# Variants of a nanobody against ribosomal protein uL23

The target was large ribosomal subunit protein uL23 from Rhodopirellula baltica.

Target sequence: MSAIQPPKPVERKIELEPHQILLKPLVTEKGVHRATRNNQYAFQIHRDATKLDVKKAVEHLFDVKVLKVRTQTRKGKARRFKYKIGRTSDWKKAIVSLHEDHRIDFF

Starting nanobody, the initial reference (numbered sequentially): QVQLQESGGGLVQPGGSLRLSCAASGFTFSDNDMYWVRQAPEKGLEWVSTIEEDGSDKYYKDSVKGRFTVSRDNAKNTLYLQMNSLKPEDAAQYYCATMLRTHGKIRTYRGQGTQVTVSS

The predicted pose of the binder on its target:
Amino acid sequence: MSAIQPPKPVERKIELEPHQILLKPLVTEKGVHRATRNNQYAFQIHRDATKLDVKKAVEHLFDVKVLKVRTQTRKGKARRFKYKIGRTSDWKKAIVSLHEDHRIDFF
Amino acid sequence: QVQLQESGGGLVQPGGSLRLSCAASGFTFSDNDMYWVRQAPEKGLEWVSTIEEDGSDKYYKDSVKGRFTVSRDNAKNTLYLQMNSLKPEDAAQYYCATMLRTHGKIRTYRGQGTQVTVSS
């Protein structure tokens, strides 16, 4: 191991547009209950999106005030492809809590 | 242009069944989740069911789970809702819907709807 290591270059975050960050809303039993009961909304998001990216994107796209963002990575699903079993890609989920005076109506 | 056209509504007795259809065109049907929503008189739109693009995952409002079955035929660009054991509270205008990315935004598209009436 050499005594001198070159400095690491500063990694620049790739700037994502709001539409690249929020991929689709997750309109499921839990998603709808969460929206109705807690004013919280679930989205599939870009896997490289940060909590701040999501907050900015939701505030921009829906013109609302975001209080909190939680993110999770979710495993892909097993799928049958003719005579073999495969798996869809892993994906990232965000749960976004809004200010009580703001809501999102998808329909 | 995006078109969604619902059909199959009608009048049924409580406990009866109906099968709704939604013919879709103007977008890649097999790439997009589809939704059923409904609206009773003087009420807002209510989510009923979601089916993912390949039909693998289906979701239902609690009050219809076990009675309604959503399905899709991606070869025919058609969405279905099989409604069994219908109750008076299921009476509503039923719409199929989708959310498409247009000009960098997510937009909701919905058909004109089909009426479901449940009465003895």

All structures and binding effects described here were predicted computationally, not measured.

## T50I

Binder T50, in CDR2, hydrogen-bonded to the backbone of target V27. T50I was predicted to make a far looser binder than the reference. The mutant could not be placed reliably on the target, possibly because isoleucine adds bulk and lacks the bonding hydroxyl.

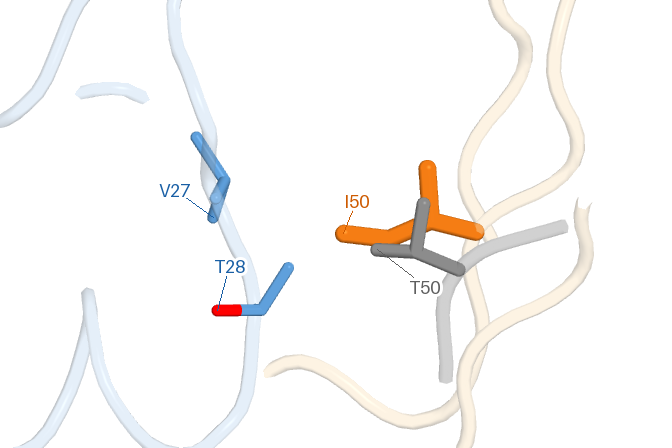
T50I beside target V27 and T28, with the old side chain gray, the new one orange and target residues blue. Only one of the repeated predictions is pictured each time, with dashes for its possible hydrogen bonds; the text follows the consensus of the predictions, so the two can differ.

## E53D

Binder E53, in CDR2, only grazed target K24. Bearing E53D, the binder was predicted to bind with about unchanged strength, and the reference stood. The shorter aspartate made no persistent contact, suggesting there had been little to lose.

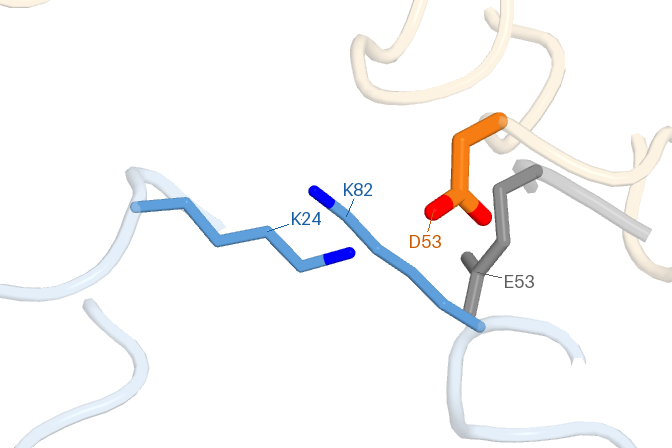
E53D with target K24 and K82.

## T50D/G104Y

Binder T50 bonded to the target V27 backbone, while G104, in CDR3, had no stable contact. With T50D/G104Y, computed affinity fell far below the reference. No reliable binding mode emerged. A charge placed against the target backbone may have been costly, though this mutant alone could not separate the edits.

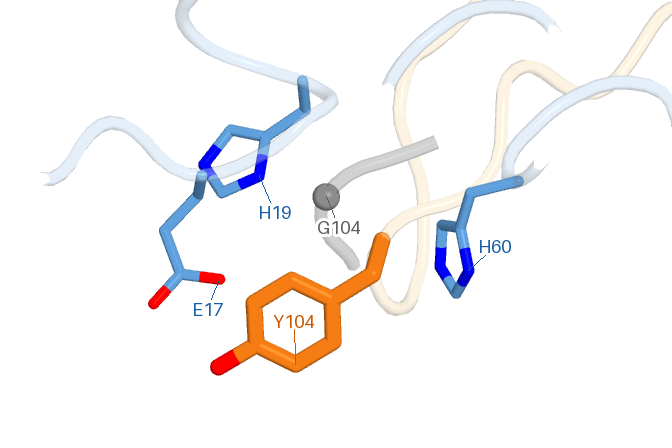
G104Y with target E17, H19 and H60.

## G104Y

G104Y alone replaced the same unengaged glycine. It was predicted to benefit binding, and the mutant became the reference, implicating T50D in the preceding loss. Y104 only brushed target H60 and L61, but binder E53 gained a salt bridge to target K24, binder Y60 a backbone hydrogen bond to E29, and binder R101 contact with L23. The benefit may therefore have come from an adjusted fit.

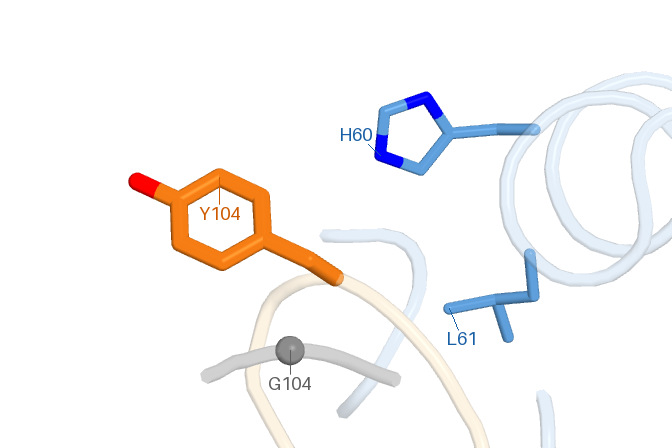
G104Y with target H60 and L61, the old binder superposed on the new pose.

## K105H/T108A

In CDR3, binder K105 skimmed target L61, while T108 lay against target F106 and F107 and hydrogen-bonded to the F106 backbone. K105H/T108A left predicted binding about the same and was not kept. H105 and A108 made only faint contacts, and binder W47 lost target F107, suggesting that the threonine's bond was dispensable here.

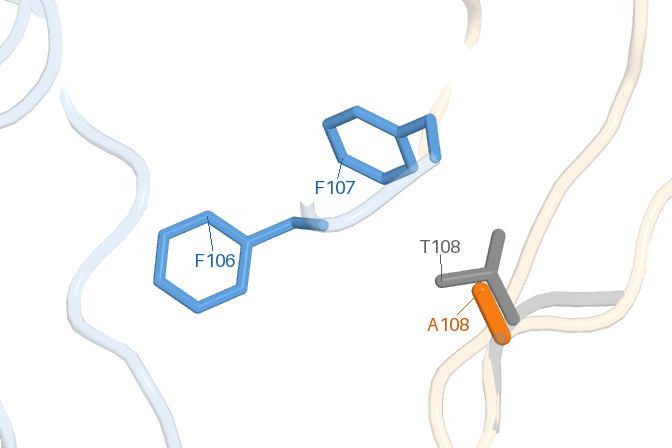
T108A with target F106 and F107.

## M99Y/H103N

In CDR3, binder M99 rested against target P25, F106 and F107, and H103 touched and hydrogen-bonded to target H19. M99Y/H103N disfavored predicted binding and was dropped. Y99 gained a bond to the F106 backbone but lost F107, while N103 touched H19 without bonding. Either the rigid ring or the lost hydrogen bond could have been responsible.

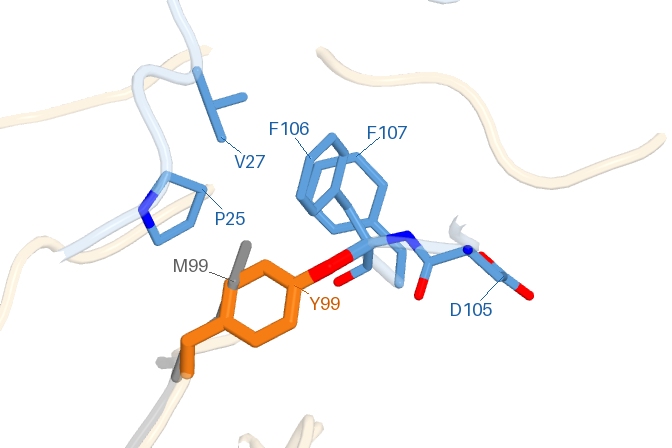
M99Y with target P25, V27, D105, F106 and F107.

## S56Y/Y59N

In CDR2, binder S56 hydrogen-bonded to target R79, and Y59 covered target T28 and E29. S56Y/Y59N gave a looser binder in the model and was set aside. Y56 leaned on R79, and N59 retained only T28. Target E29 also lost its bond to binder Y60 and lay near the like-charged binder D62, plausibly contributing to the decline.

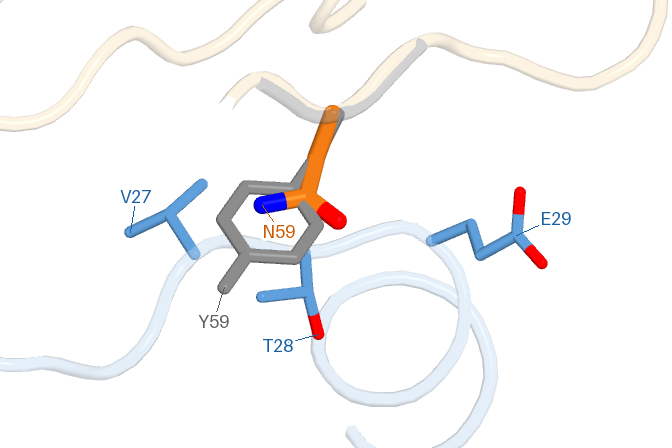
Y59N with target V27, T28 and E29.

## T50R/E53K

Binder T50 bonded to the target V27 backbone, and E53 formed a salt bridge with target K24. Bearing T50R/E53K, the binder was expected to bind far less strongly than the reference. No dependable complex was obtained. Crowding by arginine and repulsion between the lysines were both possible causes.

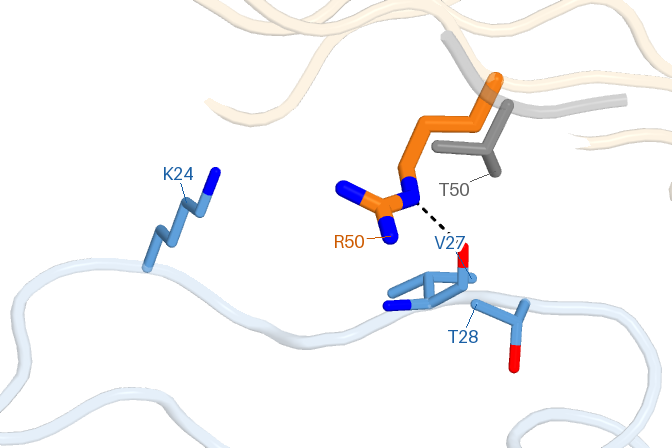
T50R with target K24, V27 and T28.

## Y35G/Y59F

Binder Y35, in CDR1, contacted target V27 and F107, and Y59 met target T28 and E29. With Y35G/Y59F, computed affinity roughly matched the reference, which was retained. G35 scarcely reached F107, and F59 kept only T28. Target F107 lost binder L45 and W47 but gained T50, while binder M99 reached target F62 and the Y104 backbone bonded to target H60. These gains may have offset the losses.

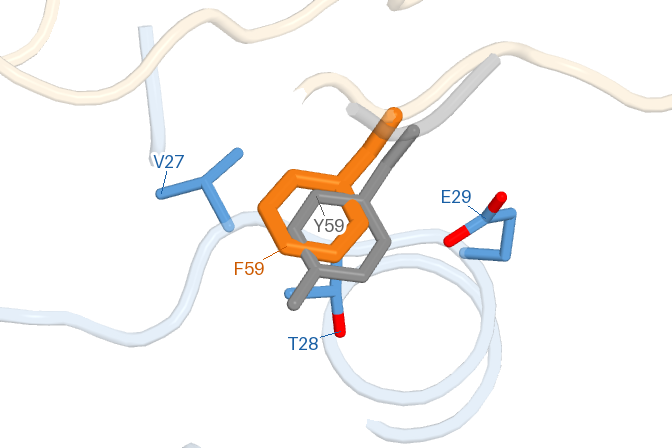
Y59F with target V27, T28 and E29.

## D33Y

Binder D33, in CDR1, lay against target K24 in a salt bridge. D33Y was predicted to be strongly detrimental and was discarded. Tyrosine still touched K24 but could not pair with its charge. Binder E52 also lost its bridge to K24, and binder H103 left target H19, so the aspartate probably anchored a wider network.

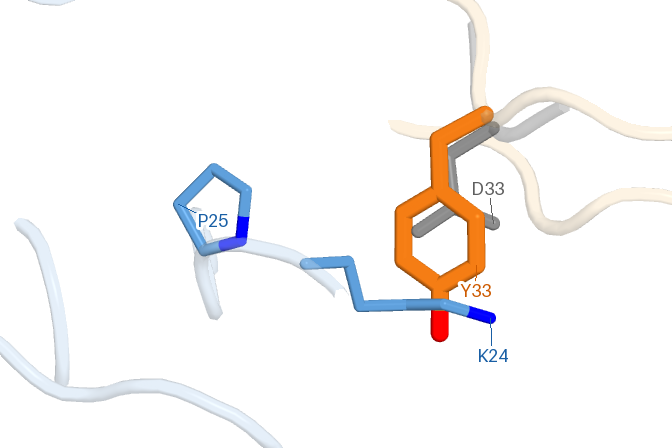
D33Y with target K24 and P25.

## S56Y/R101H

Binder S56 bonded to target R79, while R101, in CDR3, contacted target H19 and L23 and hydrogen-bonded to their backbones. S56Y/R101H rendered predicted binding stronger, and this mutant became the reference. Y56 lay along R79 and bonded to the target R80 backbone. H101 still touched H19 and bonded to the backbones of target L22 and L23. Binder H103 lost H19, but K105 engaged target H60, L61 and D63. The shorter histidine may have let CDR3 settle differently, although neither edit was tested alone.

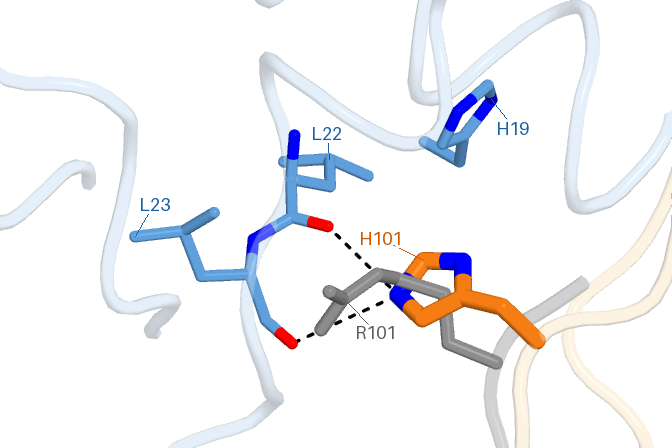
R101H with target H19, L22 and L23.

## Y35K/I106M

Binder Y35 contacted target V27 and F107, and I106, in CDR3, sat against target L61 and F62. Y35K/I106M favored predicted binding and was carried forward as the reference. K35 kept both contacts and hydrogen-bonded to the target F106 backbone. M106 added target L22 and a backbone-to-backbone bond with L61. Binder T108 and R110 engaged target D105, although some contacts with target F107 and R79 disappeared. Both long, flexible side chains plausibly suited this hydrophobic surface.

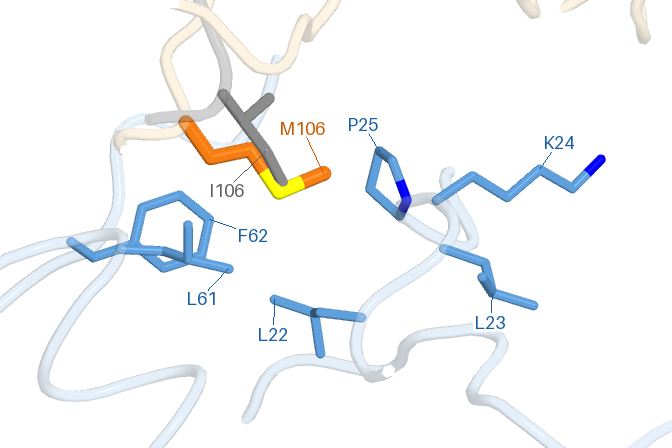
I106M with target L22, L23, K24, P25, L61 and F62.

## E52F/E53Q

In CDR2, binder E52 formed salt bridges with target K24 and K77, and E53 with K24. E52F/E53Q made the modelled binder neither clearly tighter nor looser, and was not adopted. F52 lightly touched target K24, L26 and T28, and Q53 had no lasting partner. The bridges may have been redundant while binder D33 and D57 remained.

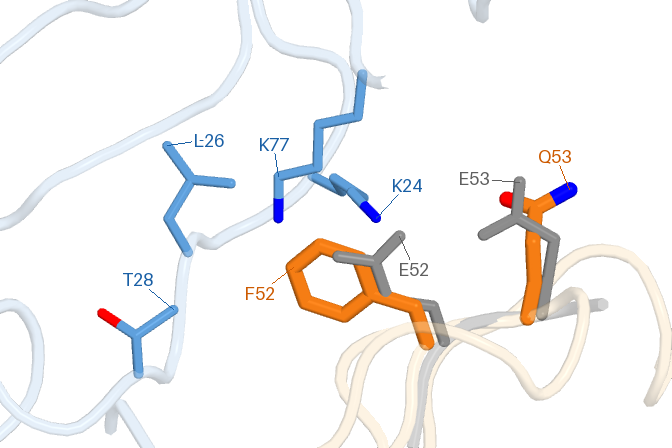
E52F/E53Q with target K24, L26, T28 and K77.

## Y59I/M106V

Binder Y59 touched target T28 and hydrogen-bonded to K77, while binder M106 spanned target L22, L61 and F62. Bearing Y59I/M106V, the binder was predicted to bind far less strongly than the reference. I59 lost the K77 bond, V106 lost L22 and the backbone bond to L61, and binder K35 released target F106 and F107. The shorter, branched side chains probably lacked reach, but their separate costs were unresolved.

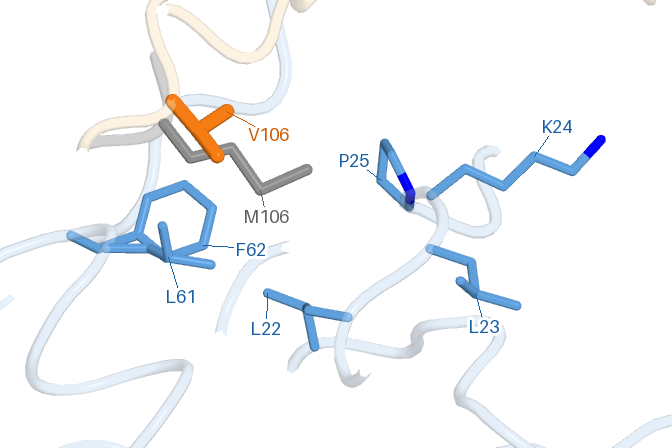
M106V with target L22, L23, K24, P25, L61 and F62.

## T50Y

Binder T50 now rested against target V27 as well as bonding to its backbone. With T50Y, computed affinity dropped far below the reference. Y50 still touched V27 but bonded instead to the target P25 backbone. Binder K35 lost V27, and binder D57 and Y59 lost contacts with target K77, suggesting that the large ring displaced its neighbors.

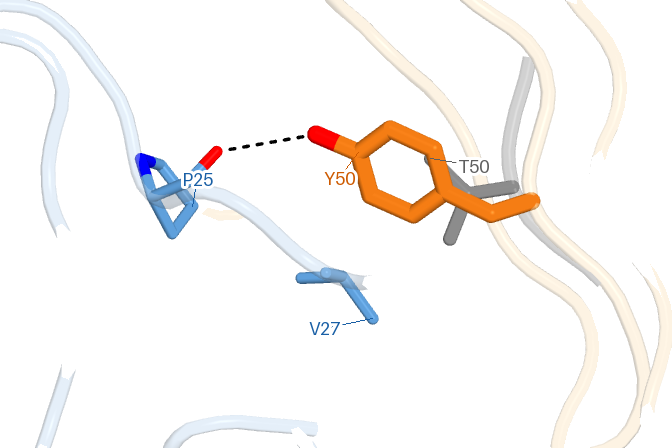
T50Y with target P25 and V27.

## Y104P/K105A

The backbone of binder Y104 bonded to target H60. Binder K105 bonded to the H60 backbone, touched target L61 and formed a salt bridge with D63. Y104P/K105A was predicted to be roughly neutral, and the reference stood. Both new residues made only marginal contacts, and binder M106 lost target L22. The contacts did not explain this tolerance.

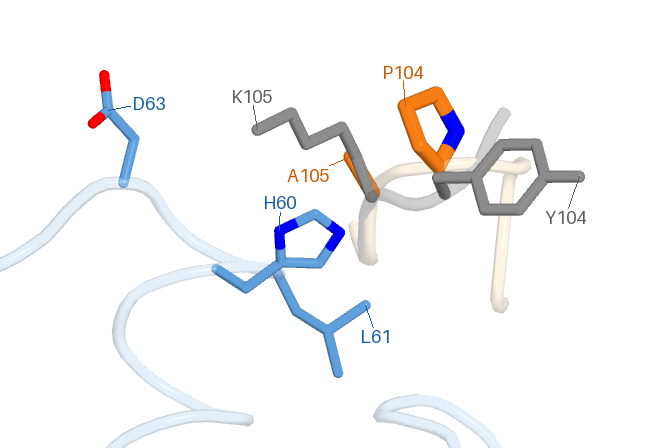
Y104P/K105A with target H60, L61 and D63.

## Y35K/S56Y/R101H/G104Y/I106M

The best design carried these edits and was predicted to bind far more strongly than the start.

Final sequence: QVQLQESGGGLVQPGGSLRLSCAASGFTFSDNDMKWVRQAPEKGLEWVSTIEEDGYDKYYKDSVKGRFTVSRDNAKNTLYLQMNSLKPEDAAQYYCATMLHTHYKMRTYRGQGTQVTVSS

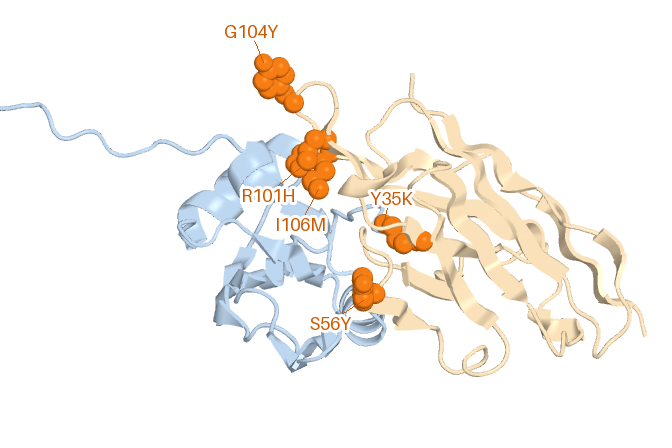
The final complex, with the target pale blue, the binder pale orange and side chains differing from the start as orange spheres.

The predictions favored a binder that covered the target's hydrophobic residues while hydrogen-bonding to nearby backbone. Binder K35, V37 and W47 surrounded target F107, flexible M99 and M106 covered the surface around target L22, P25, L61 and F62, and small, polar T50 bonded to V27. Acidic D33 and D57 met target K24, K77 and R79, and an aromatic residue appeared preferable at binder position 59. Y56 with H101, and K35 with M106, were supported only as pairs. Tyrosine improved on glycine at 104, although its ring later seemed dispensable.

The predictions tolerated the tested changes at binder positions 52, 105 and 108, and aspartate or glutamine at 53. They argued against replacing T50 or exchanging the charge of D33 for a ring and, less certainly because the edits were paired, against tyrosine at 99, nonaromatic residues at 59 and valine at 106.